Tuning a minibinder against a DUF1791-containing protein

The target is a DUF1791-containing protein from Tetraselmis sp. GSL018.

Target sequence: MKNFDINTLFVIACAFLGFCEGSRCGQNWDDEDFLPGGQEHEVIRQLVWHRDSIQRKFDFTDNGVNTYTWSDDGRVADLLKAHVHAMKQRVETRNPIRRRDPLFRALFDHASDLQLSVEDLTNGVKVTESATSECGIAIVQTHAQVVSGFVKYGPPEIRANHDIPRACSLDNVVQNYTEFPPVLLDYA

Starting binder: MTLLLEFAQSGMEELSELYDEFLEENPEFYEGIESGLYDPESENFDPEAFLEFIAEFDDYLFNYYFG

Backbone model:
């Protein structure tokens, strides 16, 4: 093969996987046999693939955000519930996802400031997110907007990195010399 | 359902860069490319090896964006 680049791989993958349409070419595949990473990765792949069936809205609150994500497709709704519960557990155990994205790193770094409540709905999931700091509030609000962007725009938004909110990067000059001991400045 | 097929429709330039990095980090796949292991038009085409190659690259993409 003179030039086995990404375009060549894409063409071959389309042709070959098209012959395997349905349940993975009838091989004895499960989520682990064909695509590595187990069930959590497969859930994410399926949600990205089926994103056109996903509906989402959010309402900012004084202390954070309420998000509502649902689908009239019952299988997609079950995947949404599974995914959201897994993400809540990752936040509570500080087990990050999307570490190259500064916004997601900040979310997991501030996990102790966050309160997450997940409620299963008939066809989806409600998440109540709150924080006590101005930075934590901005993080959950910005994150909610970004996830809505994943649903609406798909891969372009998923490929993007998202900056931390301004509230988290605005260091306080007052804090540097009037409210903290000098030792804390050495830790910065 | 693979991230390769999903992402290729809207981001081939970035995928090309990641693909080059993937091959650089996994040089054993160069041997399969040279021998025609992944090319359906080759006498040496191995469908199971091709599926493994696709799966490994898809895992690389997943870990890049979601890891």

Every structure and outcome here reflects a computational model's view of the interface, not a laboratory measurement.

1. E6A shortens a binder glutamate that lies against target Val48 and Trp49 and forms a salt bridge with Arg51. Due to E6A, the predicted interaction is reinforced, and this variant becomes the current lead. Ala6 keeps only the Trp49 contact, while binder Leu5 now reaches that ring too. A small nonpolar residue may suit this hydrophobic patch better than a carboxylate does.

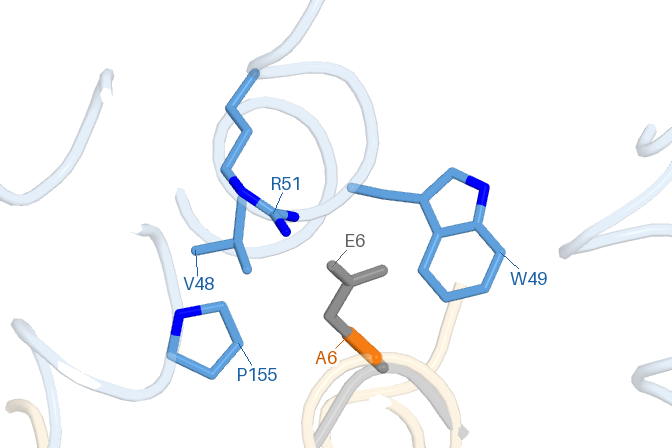
E6A, with the old side chain in gray, the new one in orange, and target Val48, Trp49, Arg51 and Pro155 in blue. The close-ups each come from a single predicted structure, whose polar contacts are dashed; the text counts only contacts that most of the models share.

2. L5K+F7I changes two residues in the binder's first helix: Leu5 touches target Phe10 and Trp49, and Phe7 touches target Pro155, Ile158 and Arg159. Should the pair be adopted, the target is expected to be held far more weakly, so the current lead stays. The model finds no reliable binding position. Placing a charge between aromatic rings, losing the Phe7 ring, or both could be responsible.

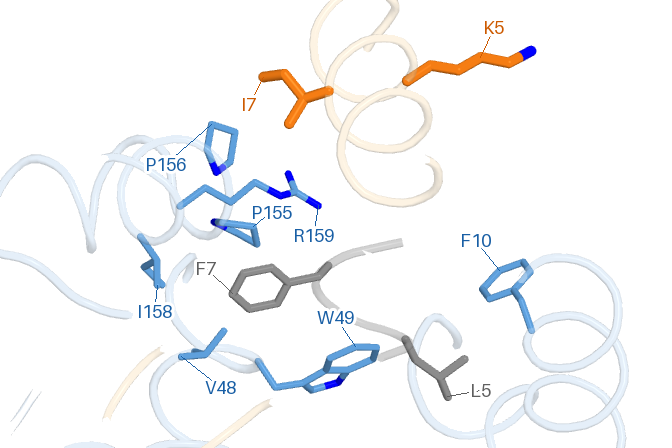
L5K+F7I superimposed on the earlier design's pose, with target Phe10, Trp49, Pro155, Ile158 and Arg159.

3. M1Y+D59E+F66W replaces binder Met1, beside target Gln46, Trp49 and His50; Asp59, beside target Pro36; and Phe66, among target Ile44, Ile97, Arg98 and Ile158. Predicted affinity goes down, and the variant is dropped. Tyr1 moves to target Leu17, Glu59 bonds with target His41 and Arg45, and Trp66 keeps its backbone hydrogen bond to Arg98 but no longer packs against it. Lost packing may outweigh the new polar contacts.

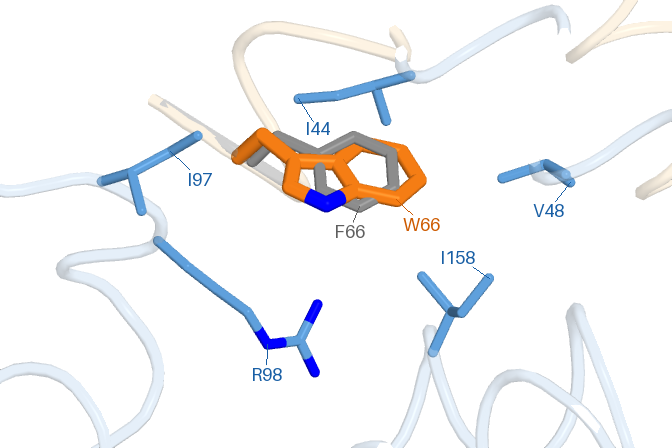
F66W among target Ile44, Val48, Ile97, Arg98 and Ile158.

4. L51P alters a leucine in the binder's fourth helix that rests on target Phe16 and Phe34. According to the prediction, the variant binds about as well as the current lead, which is retained. Pro51 meets target Trp29 instead, so one aromatic partner may make up for the others.

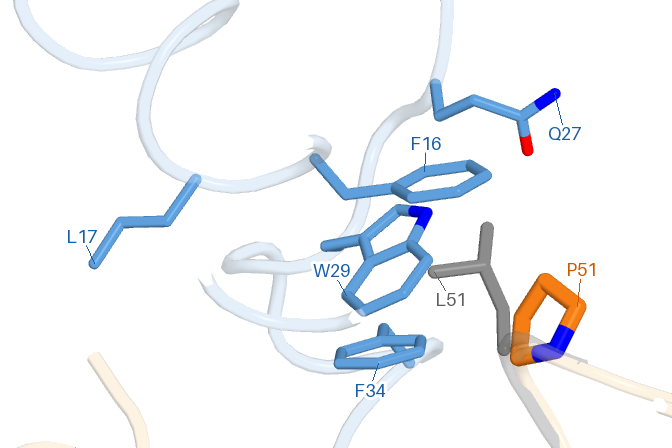
L51P near target Phe16, Trp29 and Phe34.

5. M12E+F50I changes binder Met12, which touches target Ile6, Asn7 and Phe10, and Phe50, which touches target Ile12 and Phe16. Computed affinity is essentially unaltered, and neither substitution is kept. Glu12 only grazes Asn7, while Ile50 retains both partners. Met12 appears dispensable here, and position 50 may not need a ring.

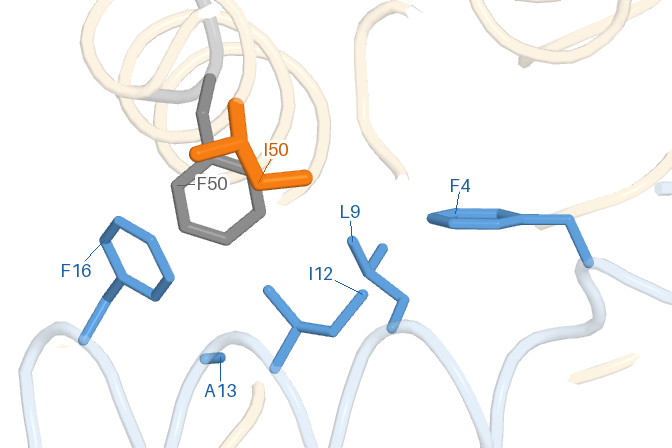
F50I beside target Leu9, Ile12, Ala13 and Phe16.

6. F53H+A55G+D58I alters the binder's fourth helix, where Phe53 covers target Phe4 and Leu9, Ala55 meets target Phe34 and Leu35, and Asp58 touches Leu35 and pairs with target Arg45. Introduced together, these substitutions give a severely compromised predicted affinity and are discarded. The modelled placement is uncertain. Plausible causes include a more polar ring, a helix loosened by glycine and the loss of a salt bridge.

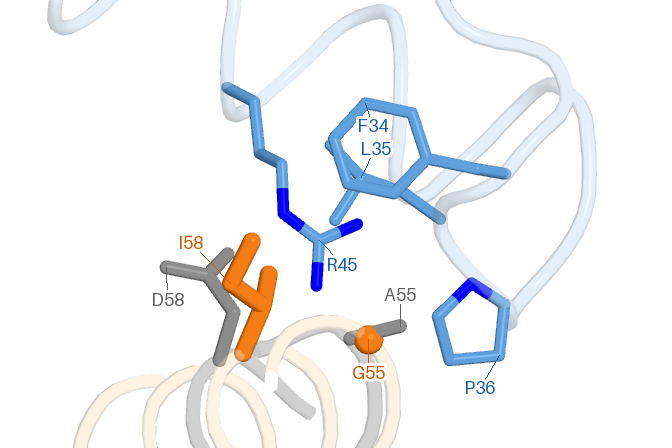
A55G+D58I superimposed on the earlier design's pose, with target Phe34, Leu35, Pro36 and Arg45.

7. L4F+Y19F replaces binder Leu4, which touches only target Leu9, and Tyr19, which lies against target Asp5, Ile6 and Leu9 and hydrogen-bonds to the backbone of target Phe4. Due to this pair, the modelled interaction is reinforced, making it the current lead. Binder Phe4 spreads across target Ile6, Leu9, Phe10 and Ala13, and Phe19 trades the hydrogen bond for packing against target Phe4. Fuller coverage of this hydrophobic helix probably helps, though neither substitution is tested alone.

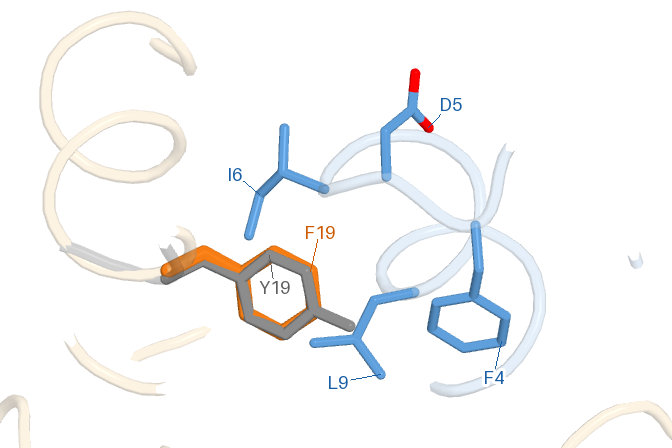
Y19F beside target Phe4, Asp5, Ile6 and Leu9.

8. M1L+L5A+F19Y changes binder Met1, beside target Gln27, Trp29, Trp49 and His50; Leu5, beside target Phe10, Gln27 and Trp49; and Phe19, on the patch around target Phe4. Should these be adopted, the target is predicted to be held more weakly, so they are left out. Tyr19 regains its hydrogen bond, but Leu1 loses Gln27 and Trp29, and Ala5 reaches only Trp49. Thinner packing at the start of the binder is one likely cost.

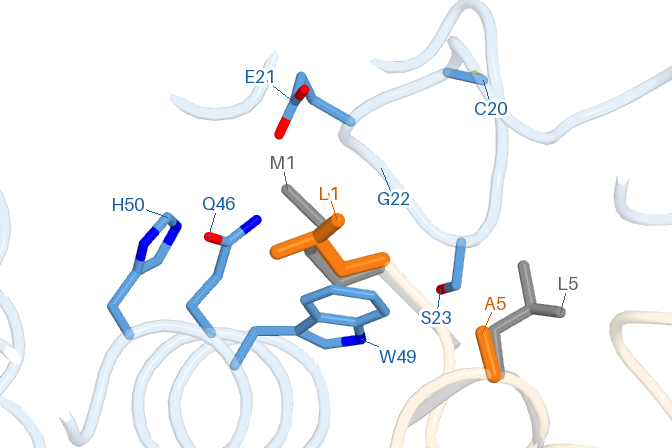
M1L+L5A near target Gln46, Trp49 and His50.

9. M12S+I33L+Y38F replaces binder Met12, on target Ile6, Asn7 and Phe10, along with Ile33 and Tyr38, both on target Phe4. Predicted affinity is roughly flat, and the current lead stands. Leu33 keeps its contact, whereas Ser12 and Phe38 merely brush the target. Again, position 12 seems to contribute little.

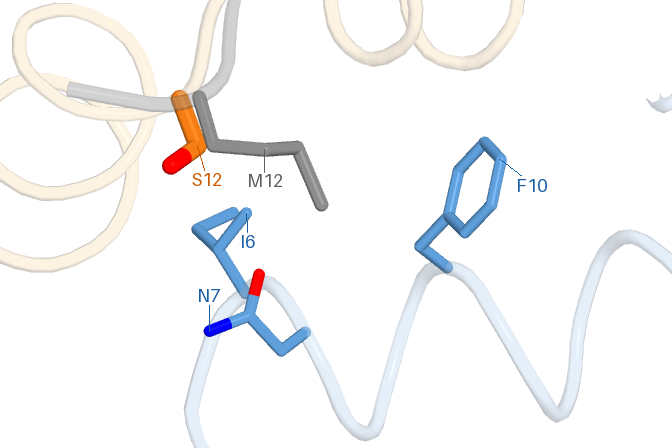
M12S beside target Ile6, Asn7 and Phe10.

10. Q9E puts a charge in place of binder Gln9, which touches target Arg24 and hydrogen-bonds to the backbone of Cys25. According to the prediction, the variant binds much like the current lead, and it is not kept. Glu9 forms a salt bridge with Arg24 but loses the hydrogen bond, perhaps an even trade.

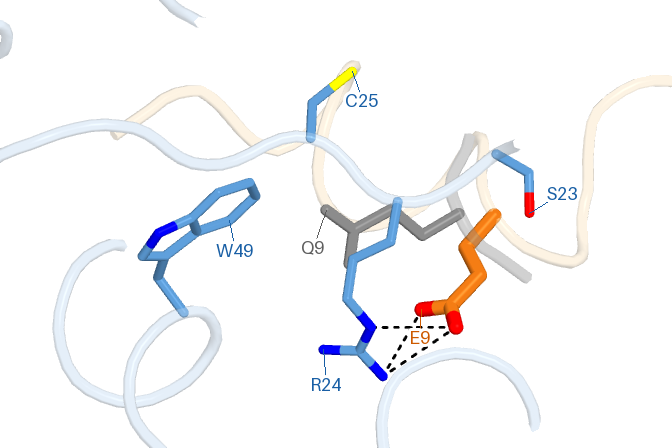
Q9E near target Ser23, Arg24, Cys25 and Trp49.

11. M1L+F57L+Y65F changes binder Met1, beside target Gln27, Trp29, Trp49 and His50; Phe57, on target Ile6 and Leu9; and Tyr65, which touches target Ile158 and Arg159 and shares a backbone hydrogen bond with Arg98. Computed affinity for this set is badly compromised, and it is rejected. No dependable complex emerges, so contacts cannot explain the drop. M1L appears in an earlier weaker-ranked variant too, but never alone.

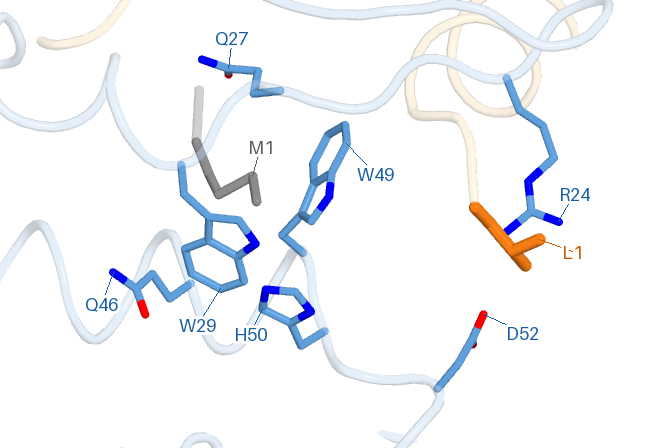
M1L superimposed on the earlier design's pose, with target Gln27, Trp29, Trp49 and His50.

12. M1P+Q9E+S10Y replaces binder Met1, with those same neighbours; Gln9, beside target Arg24 and Cys25; and Ser10, which touches target Pro156 and hydrogen-bonds to Arg159. Introduced into the binder, the three improve predicted affinity and give the new current lead. Pro1 settles against target Arg45, Gln46 and Trp49, while Tyr10 lies on target Pro155 and Pro156 and hydrogen-bonds to Arg51. Glu9 makes no lasting contact and is neutral alone, so the gain probably comes from Pro1, Tyr10 or both.

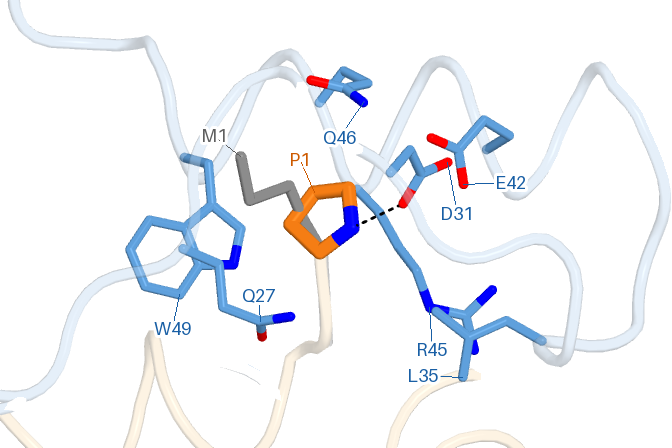
M1P near target Gln27, Arg45, Gln46 and Trp49.

13. F62Q removes a binder ring that nestles against target His41, Ile44 and Arg45. Due to this one substitution, the predicted interaction is greatly undermined, so Phe62 stays. Gln62 still touches His41 and Ile44 and adds a hydrogen bond to the His41 backbone, but it loses Arg45, and binder Tyr64 and Tyr65 lose contacts with target Arg100. The ring likely anchors this end of the helix in a way that a flexible amide cannot.

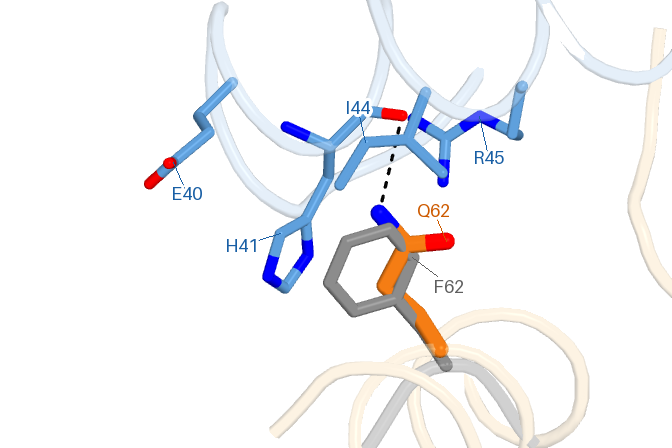
F62Q beside target Glu40, His41, Ile44 and Arg45.

14. A6V enlarges binder Ala6, whose only partner is target Trp49. Should A6V be adopted, the target is expected to be held about equally tightly, and alanine remains. Val6 adds target Val48 and Pro155, but binder Leu5 loses Trp49, which may cancel the benefit.

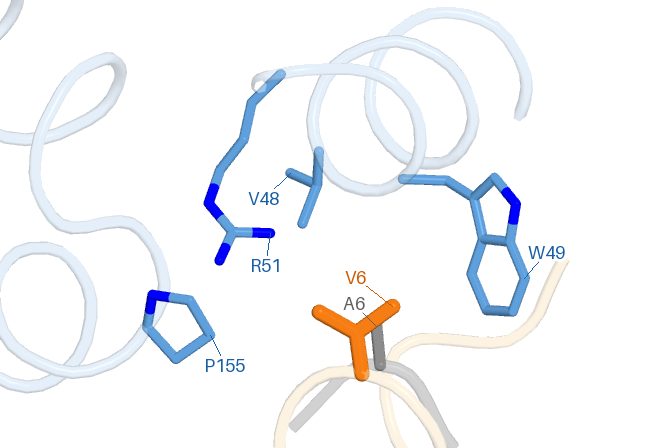
A6V among target Val48, Trp49, Arg51 and Pro155.

15. S16Y+Y65W enlarges binder Ser16, on target Ile6, and Tyr65, which lies against target Arg100, Ile158 and Arg159. Predicted affinity falls sharply, and the pair is set aside. Tyr16 shifts to target Phe10, Trp65 keeps only the backbone hydrogen bond with target Arg98, and binder Tyr10 and Gly11 lose hydrogen bonds to Arg159. Extra bulk at either site may push the binder out of its close fit.

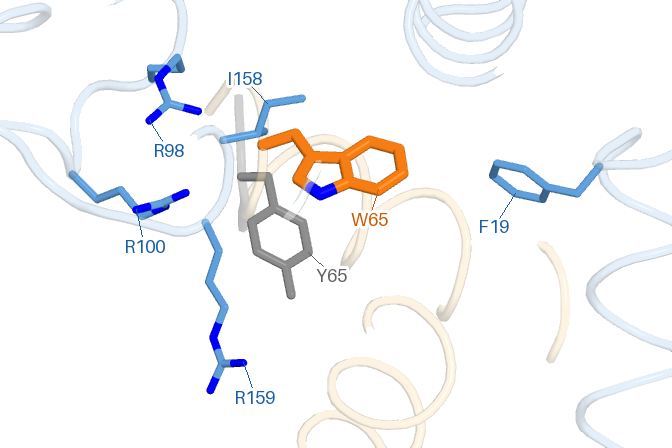
Y65W near target Arg98, Arg100, Ile158 and Arg159.

16. F19V+Y30N+E34Y changes binder Phe19, on target Phe4, Asp5, Ile6 and Leu9; Tyr30, on target Met1; and Glu34, which scarcely reaches that methionine. According to the prediction, the variant binds worse than the current lead, so it is not adopted. None of the new residues holds a consistent contact, and binder Phe57 loses Ile6 and Leu9. Valine is probably too short for this patch, although the other substitutions may contribute.

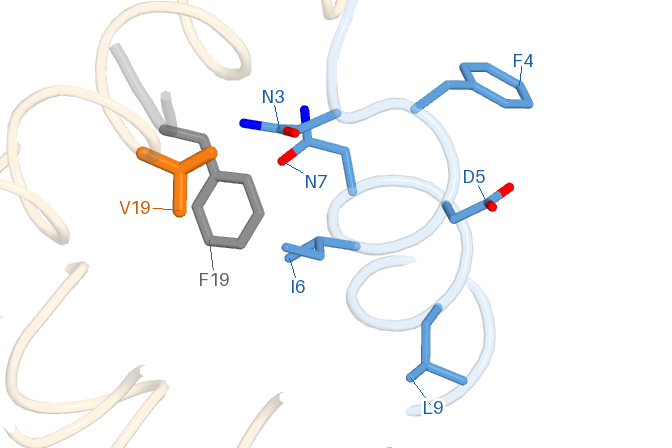
F19V near target Phe4, Asp5, Ile6 and Leu9.

The best design overall carries M1P+L4F+E6A+Q9E+S10Y+Y19F. It is predicted to bind far better than the starting binder, with a confidently modelled interface.

Final binder: PTLFLAFAEYGMEELSELFDEFLEENPEFYEGIESGLYDPESENFDPEAFLEFIAEFDDYLFNYYFG

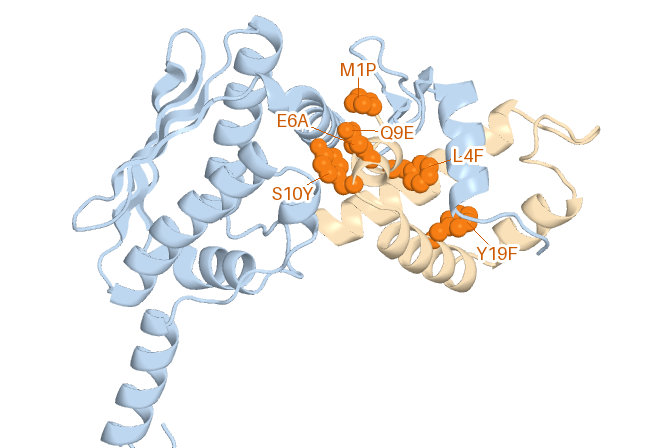
The final complex, with the target in pale blue, the binder in pale orange and the side chains that differ from the start as orange spheres.

Against this target, the predictions favor broad nonpolar coverage. The target's N-terminal stretch, from Phe4 to Phe16, is met by binder phenylalanines at positions 4, 19, 50, 53 and 57, though isoleucine seems tolerated at 50. Around target Trp49, they favor a small nonpolar residue at binder position 6 and, on evidence from combined substitutions, Pro1 and Leu5. Target Pro155 to Arg159 appears best served by the rings of binder Phe7, Tyr10 and Tyr65. The clearest single requirement is binder Phe62 against target His41, Ile44 and Arg45, with Asp58 supplying a salt bridge nearby and Phe66 and Gly67 pairing with the backbone around target Arg98.

Binder positions 9, 12, 33, 38 and 51 tolerate the changes tried. The predictions argue against a polar replacement for Phe62 and, less directly, against shrinking or charging the other main hydrophobic contacts or adding bulk at positions 16 and 65 together. They give no reason to give up good packing for an extra hydrogen bond or salt bridge.